# Minibinder variants against an archaeal nicotinamide-nucleotide adenylyltransferase

Target sequence: MRRAFYIGRFQPFHLGHYSLIKDIARDADEVVIGIGSAQKSHEPKNPFTAGERVMMIKHALEDAGIKHYAIPLEDLQRNAVWVSHIISMTPPFDVVYSNNPLVVRLFQESGILVEQPPMYQREGYSGSEIRKRMLRGEDWKSLVPAAVIDVIDEIDGVNRLKSVSKSDKDYRD

Starting minibinder, 70 residues: GEEDRRRIEATLLQVFDVMGAANREGIGLSPPIRATFMEAIEDSDEVEDPDELQRFLDSLAAEYRELKAQ

Predicted complex (target, then binder):
């Protein structure tokens, strides 16, 4: 049994995430998916709850036949304990996959094996770009797995994003 | 492109170095600075604008220098 760890915010889960996890699953039997900033929702950069992000990941990865554990992880105030926090909240894992130099450095400093999966062109595959397209009424559905479209439609997620983006612009000061 | 990604990666490492220095020296950076740093750790695909990240590094470095001088 080889278990991999991969962390992201997934606001929302998209095809860039999906493709990378599929590559990880070729070399690992199970994938632990850390969902960062789990405490954040209903704001312009973080419209979706941790539970909704779990739904997106669960359905997309089940459709691909990938065994996984989706684990919400709240932010900490101190980065020095971040790795220990992750370990305390997750199933045991043998290897971390990341192309984020901060993640690589933090896990390596803790003596944990880190692999860098093949990079894919990320143009058009970012949470920021997807959220912008939702706000502008542009095509965002082509950037996410079908299961993610279904979750976002179920929760009325595009209208939620529009609503919280208007509130963010209405200053009280 | 590839140049933007290289700039982002180099700038993230500089952010990490300043955060590390602050931590070793017992300097408490402000909550907004720490929150932005956590986003950079947890979601690399949201760090796409090298100029925005450079502005963050500049703010972080300025705060660090100001607090260190106290």
């Amino acid at each position: 049994m080889r278990r991999a760890f991969y962390i992201g915010r997934f606001q929302p889960f998209h095809l860039g995430h999906y493709s990378l996890i599929k590559d990880i699953a070729r070399d690992a039997d199970e994938v632990v998916i850390g969902i960062g900033s789990a405490q954040k929702s209903h704001e312009p950069k973080n419209p979706f709850t941790a539970g909704e992000r779990v739904m997106m990941i669960k359905h997309a990865l089940e459709d691909a036949g990938i065994k996984h554990y989706a684990i919400p992880l709240e932010d900490l105030q101190r980065n020095a304990v971040w790795v220990s926090h992750i370990i305390s909240m997750t199933p045991p894992f043998d290897v971390v996959y990341s192309n984020n130099p901060l993640v690589v450095r933090l896990f390596q400093e803790s003596g944990i094996l880190v692999e860098q999966p093949p990079m894919y062109q990320r143009e058009g595959y970012s949470g920021s770009e997807i959220r912008k397209r939702m706000l502008r009424g542009e095509d965002w559905k082509s950037l996410v797995p079908a299961a993610v479209i279904d979750v976002i439609d179920e929760i009325d997620g595009v209208n939620r994003l529009k609503s919280v983006s208007k509130s963010d612009k209405d200053y009280r000061d | 492109g590839e140049e933007d990604r290289r700039r982002i990666e180099a700038t993230l490492l500089q952010v990490f170095d300043v955060m590390g220095a602050a931590n070793r020296e017992g300097i408490g950076l402000s909550p907004p600075i720490r929150a932005t740093f956590m986003e950079a750790i947890e979601d690399s695909d949201e760090v796409e604008d090298p100029d925005e990240l450079q502005r963050f590094l500049d703010s972080l470095a300025a705060e660090y220098r100001e607090l260190k001088a106290q």

The site on this adenylyltransferase included a hydrophobic patch (Trp82, Pro101, Leu102, Leu106) edged by Arg105 and Glu109, a loop from Asp75 to Ala80, and a basic region around Arg9 and Arg131. The binder approached it with two helices and a following loop.

All structures and effects here were computed rather than measured, with each outcome resting on an assessment of a predicted interface. Each variant was compared with the working design, the best up to that point. Below, target residues are labelled as such; the rest are the binder's.

## 1. Phe16 to Ala, Arg34 to Glu

Set against the starting design, this variant was far superior in predicted binding and became the working design. In helix 1, Phe16 had covered target Leu102, Arg105, Leu106 and Glu109. Ala16 touched only target Arg105, adding a backbone hydrogen bond, while Val15, Asn23 and Arg24 gained contacts, so less bulk may have let the helix settle. In helix 2, Arg34 had grazed target Gln77, whereas Glu34 lay against target Arg78 and hydrogen-bonded to target Asn79. Either replacement could explain the gain.

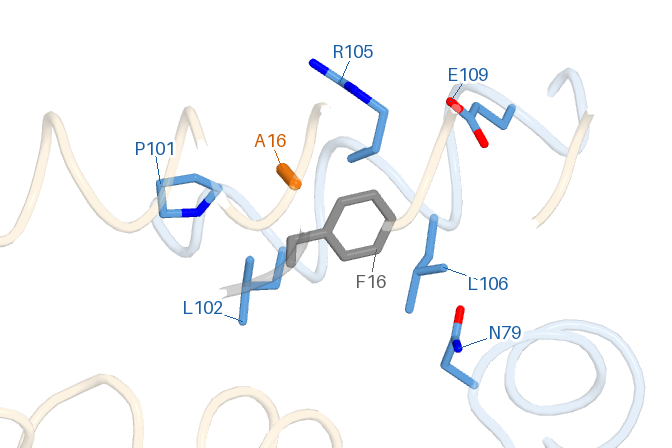
Phe16 to Ala near target Leu102 and Arg105, with the old side chain gray, the new one orange and target residues blue. The close-ups each come from a single predicted structure, whose polar contacts are dashed; a bond that most other predictions lack is treated as absent in the text.

## 2. Val15 to Ile, Glu46 to His

For predicted binding, this pair was neutral, and it was not kept. Ile15 in helix 1 met target Leu102 as valine had. In the loop, His46 gave up salt bridges to target Arg9 and Arg131, which suggests those bridges were dispensable unless something else compensated.

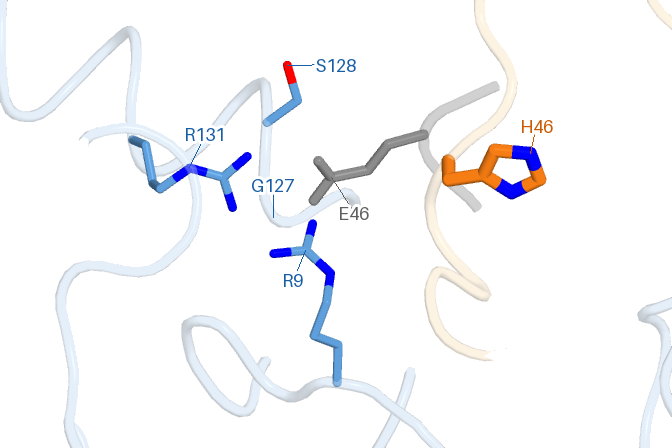
Glu46 to His beside target Arg9 and Arg131.

## 3. Leu12 to Trp, Glu46 to Asp

The calculations indicated that these replacements strongly disfavored complex formation. Trp12 in helix 1 still touched target Pro101 and Leu102. The shorter Asp46 kept its salt bridges but lost target Gly127 and Ser128. Since histidine had been tolerated at 46, I suspect the bulky tryptophan.

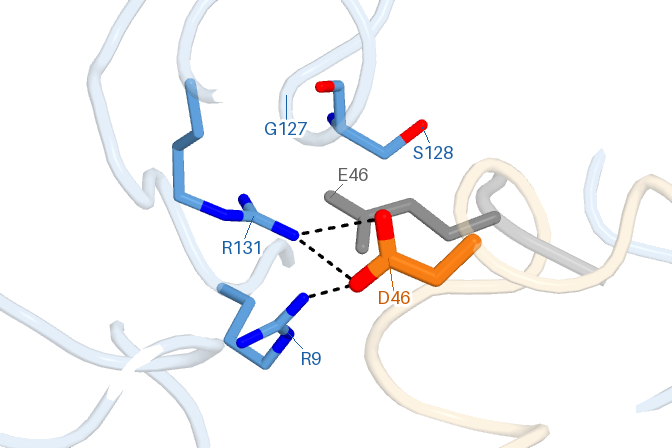
Glu46 to Asp with target Arg9, Gly127, Ser128 and Arg131.

## 4. Asp17 to Thr, Asn23 to Thr

I'd call this helix 1 pair a heavy loser for predicted binding. Thr17 replaced a salt bridge to target Arg105 with a hydrogen bond, and Thr23 stayed on target Ala80 without bonding to target Asn79. Losing the charge pairing plausibly hurt.

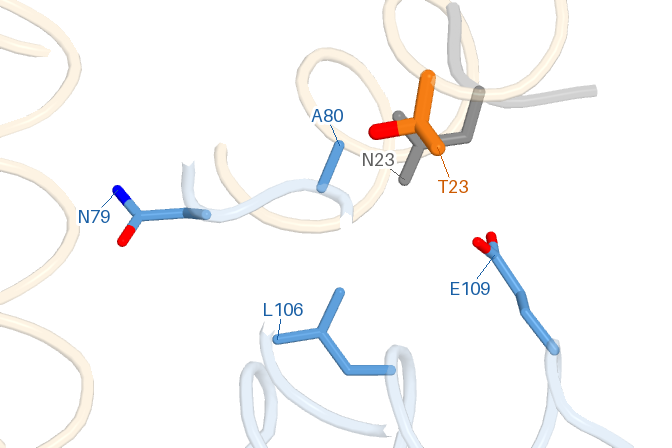
Asn23 to Thr near target Asn79 and Ala80.

## 5. Leu13 to Glu, Met38 to Leu

Modelled binding after these replacements was about the same, so the working design stood. Glu13 in helix 1 retained leucine's contact with target Pro101. In helix 2, Leu38 only brushed target Asn79 and Trp82, where methionine had nestled. Both positions seemed to allow some latitude.

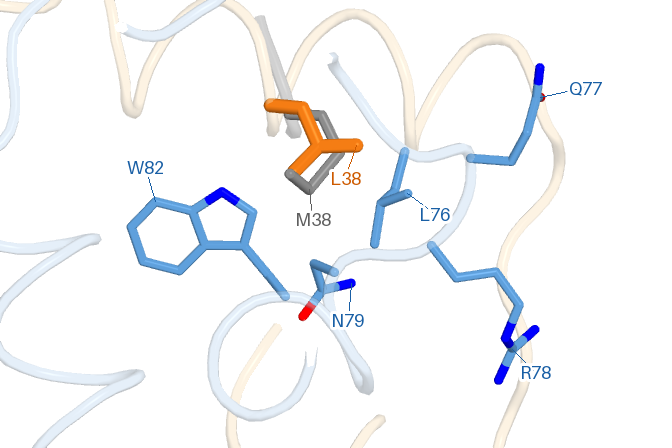
Met38 to Leu beside target Leu76, Asn79 and Trp82.

## 6. Ala16 to Gln, Glu42 to Leu

Against the working design, this variant's computed binding was far inferior. Gln16 spread across target Pro101, Leu102 and Arg105 but lost alanine's backbone hydrogen bond. Leu42, ending helix 2, removed a negative charge near target Asp75 and touched target Ile7, Gly36 and Ser37. That looked chemically reasonable, making renewed bulk at 16 the likelier cause.

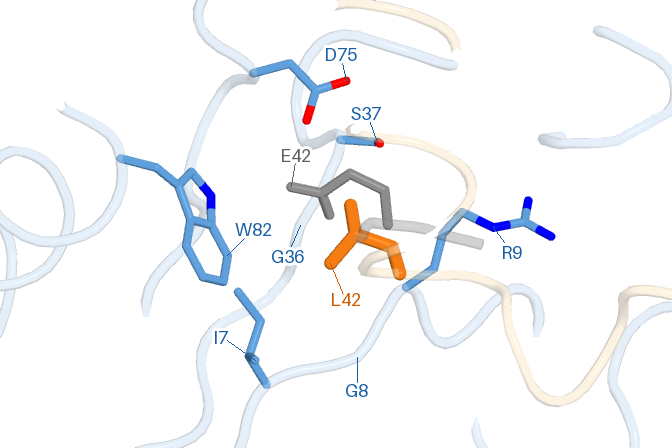
Glu42 to Leu near target Ile7, Gly36, Ser37 and Asp75.

## 7. Glu34 to His, Ile41 to Glu

For predicted binding, these replacements were highly detrimental. The binder adopted a different pose, with His34 bonding to target Lys40 instead of target Asn79. Ile41 in helix 2 had rested on target Trp82 and Leu102; Glu41 lay by target Asn99 and Met119. A carboxylate probably suited the hydrophobic patch poorly.

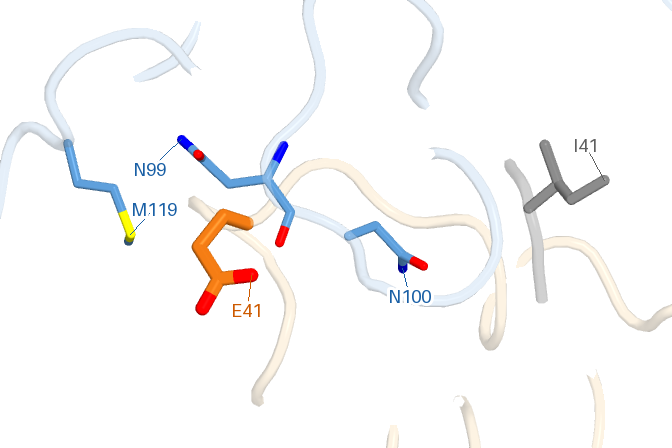
Ile41 to Glu near target Asn99 and Met119, with the old binder laid onto the new pose.

## 8. Asp17 to Trp, Ile41 to Trp

The calculations indicated that the tryptophans disfavored complex formation. Trp17 could not keep the salt bridge to target Arg105, and Trp41 left target Trp82 and Leu102 for target Asn99, Asn100 and Pro101 in a different pose. Size may have mattered at 41 as well as hydrophobicity.

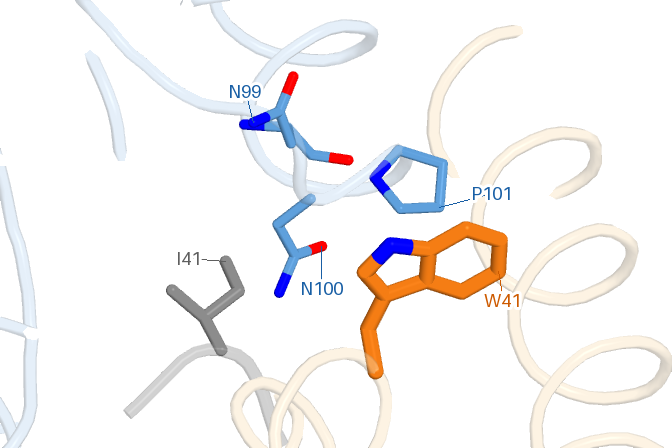
Ile41 to Trp by target Asn99, Asn100 and Pro101, with the old binder overlaid on the new pose.

## 9. Phe37 to Asp, Met38 to Trp

I'd call this helix 2 variant a loser by a wide margin in modelled binding. Phe37 had touched target Asn79, Leu102 and Leu106, but Asp37 found no lasting partner. Trp38 met target Asp75 instead of target Asn79 and Trp82, and the pose shifted. Lost hydrophobic coverage was a likely cause.

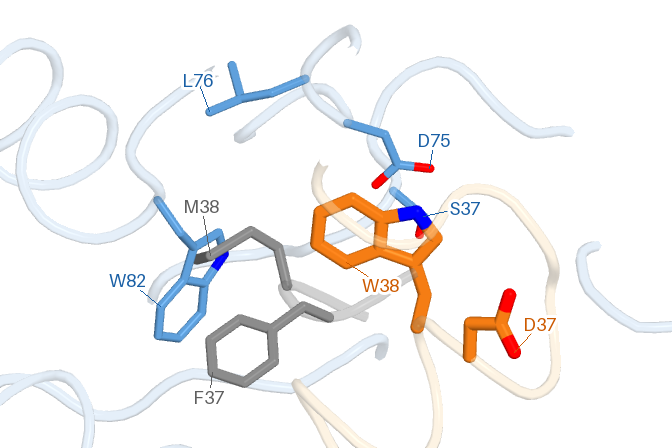
Phe37 to Asp and Met38 to Trp near target Asp75 and Trp82, with the old binder overlaid on the new pose.

## 10. Phe37 to His, Glu42 to Ser

Predicted binding after these replacements was much weaker. Neither new side chain held onto the target, the pose shifted, and Asn23 lost its hydrogen bond to target Asn79. Histidine's polar ring may have been a poor substitute for phenylalanine, though Ser42 could share the blame.

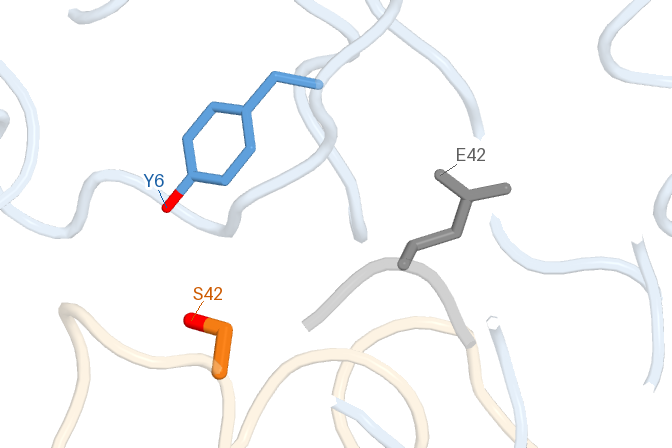
Glu42 to Ser with target Tyr6, the old binder laid onto the new pose.

## 11. Ala40 to Gly, Asp43 to Asn

Compared with the working design, this variant was inferior in computed binding. In the loop, Asn43 made a hydrogen bond to target Arg9 where aspartate had made a salt bridge. Gly40 kept the backbone bond to target Asn100, but its flexibility may have loosened helix 2.

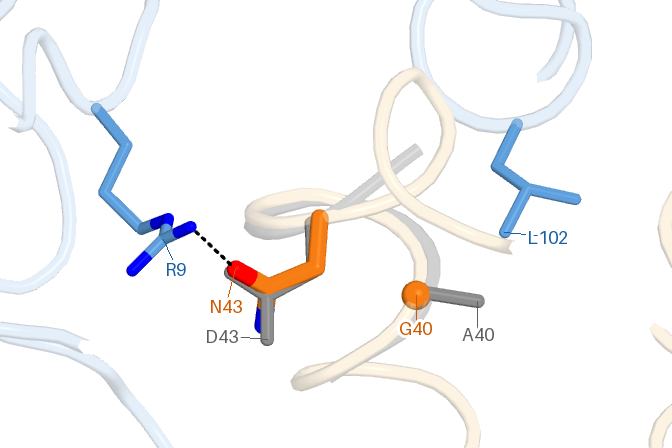
Ala40 to Gly and Asp43 to Asn with target Arg9 and Leu102.

## 12. Arg24 to Asn, Glu34 to Gln

For modelled binding, this pair was detrimental. Asn24 in helix 1 lost the salt bridge to target Glu109. Gln34 bonded to the backbone of target Gln77 and Asn79 but left target Arg78. Each replacement removed a charge complementary to its surroundings, so either could have contributed.

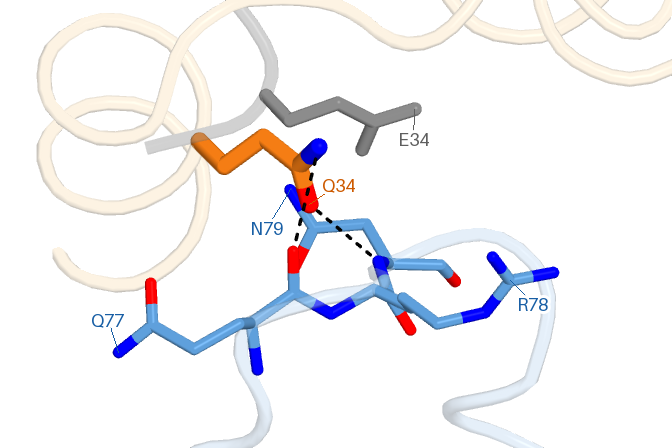
Glu34 to Gln beside target Gln77, Arg78 and Asn79.

## 13. Asn23 to Ile, Gly28 to Ile

The calculations indicated that these replacements favored complex formation, and both entered the working design. Ile23 stayed against target Ala80 but lost the hydrogen bond to target Asn79. In the loop between the helices, Ile28 skimmed target Arg78, where glycine had made no stable contact. These contacts did not readily explain the gain.

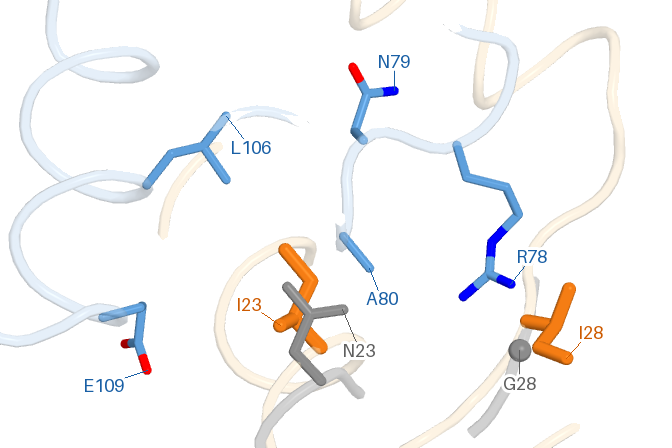
Asn23 to Ile and Gly28 to Ile near target Arg78, Asn79 and Ala80.

## 14. Glu34 to Arg, Glu46 to Asp

I'd call this pair a big loser for predicted binding. Asp46 preserved glutamate's contacts, whereas Arg34 traded hydrogen bonds with target Asn79 for contact with target Gln77. That pointed toward position 34, where a positive charge near target Arg78 may also have been unwelcome.

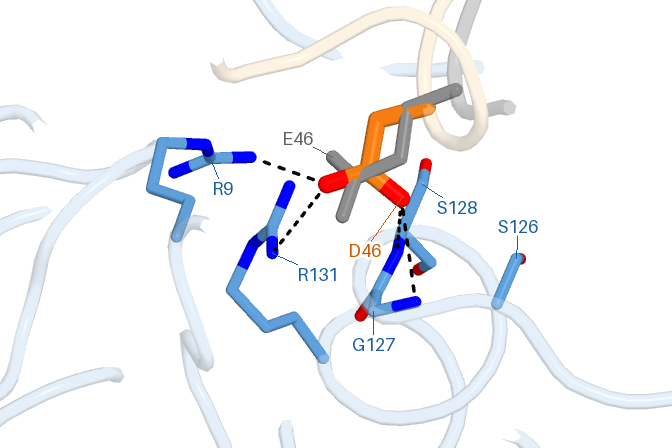
Glu46 to Asp among target Arg9, Gly127, Ser128 and Arg131.

## 15. Asp17 to Ser, Gly20 to His

Computed binding after these helix 1 replacements was much weaker. His20 reached target Arg105 and Glu109, which glycine had scarcely touched. However, the salt bridges from positions 17 and 24 to those same residues disappeared, probably outweighing the new contacts.

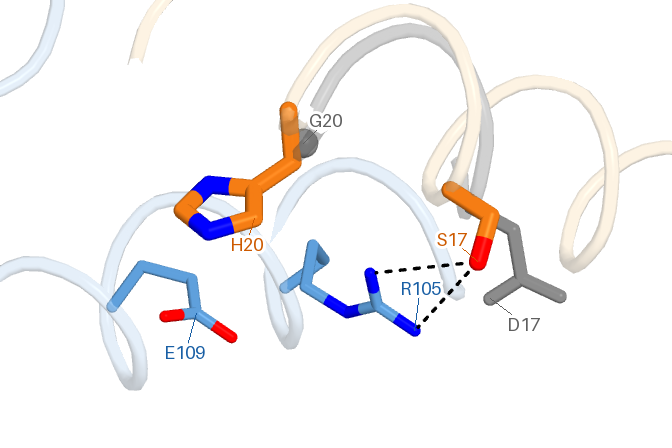
Asp17 to Ser and Gly20 to His facing target Arg105 and Glu109.

## 16. Glu9 to Phe, Ala40 to Leu

Set against the working design, this variant was superior in predicted binding and replaced it. Phe9 in helix 1 leaned on target Pro101, where Glu9 had no longer held a contact. Leu40 retained the backbone bond to target Asn100 and added contact with target Leu102. Both plausibly buried more of the hydrophobic patch.

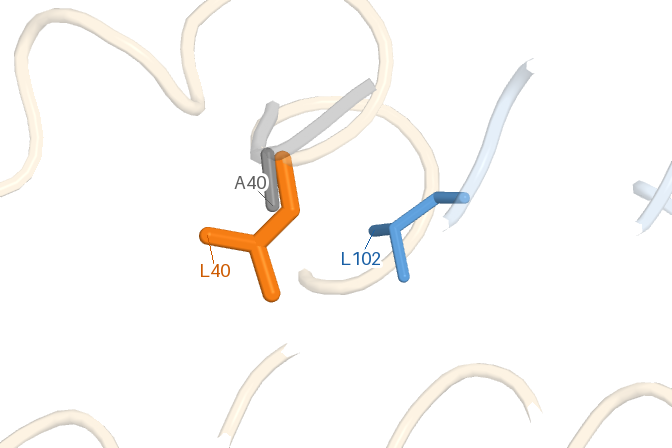
Ala40 to Leu beside target Leu102.

## 17. Ile23 to Asn, Glu42 to Ile

For predicted binding, this pair was beneficial, and it was kept. Asn23 recovered its hydrogen bond to target Asn79. Ile42 stayed on target Gly36, added target Arg9 and Trp82, and removed the like charge near target Asp75. Better packing with less repulsion was a reasonable explanation, although neither replacement was tested alone.

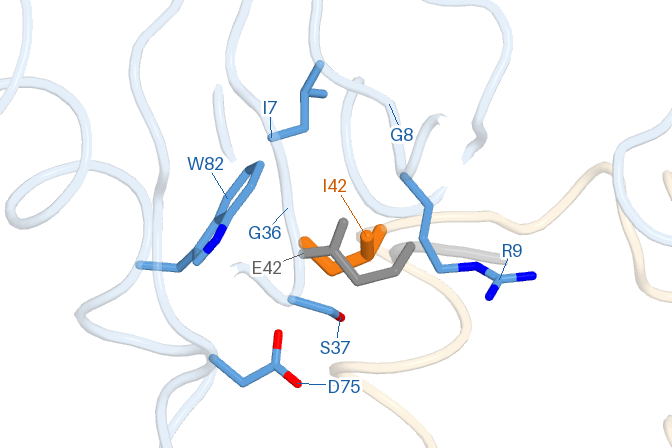
Glu42 to Ile near target Arg9, Gly36, Asp75 and Trp82.

## The resulting design

Variant 17 was the best overall: GEEDRRRIFATLLQVADVMGAANREGIILSPPIEATFMELIIDSDEVEDPDELQRFLDSLAAEYRELKAQ

It differed from the start by Phe9, Ala16, Ile28, Glu34, Leu40 and Ile42. Its predicted binding was far better, and its interface was modelled with confidence.

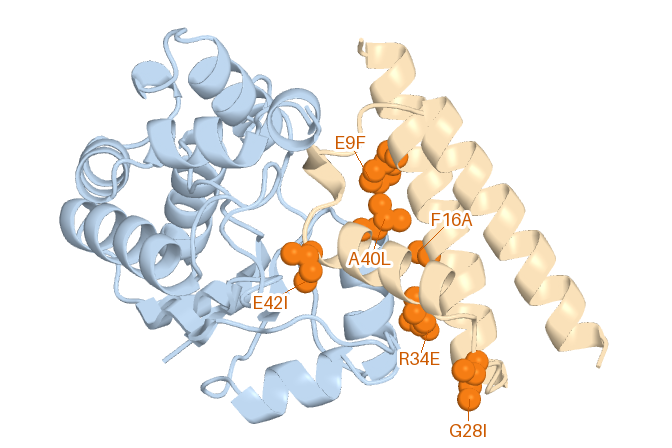
The final complex, with the target pale blue, the binder pale orange and side chains differing from the start as orange spheres.

## What this target wants

Because replacements came in pairs, preferences at single positions remain inferences. The predictions favored hydrophobic coverage of target Trp82, Pro101, Leu102 and their surroundings by Phe9, Leu12, Phe37, Leu40, Ile41 and Ile42, with a small alanine at 16. Around that core they favored complementary polar groups: Asp17 for target Arg105, Arg24 for target Glu109, Glu34 for target Arg78 and Asn79, and Asp43 for target Arg9.

Positions 13, 15, 23, 38 and 46 each tolerated an alternative, though not every variant there fared well. The predictions argued against extra bulk at 12, 16 or 41, polar side chains at 37 or 41, and removing the complementary charges around the core.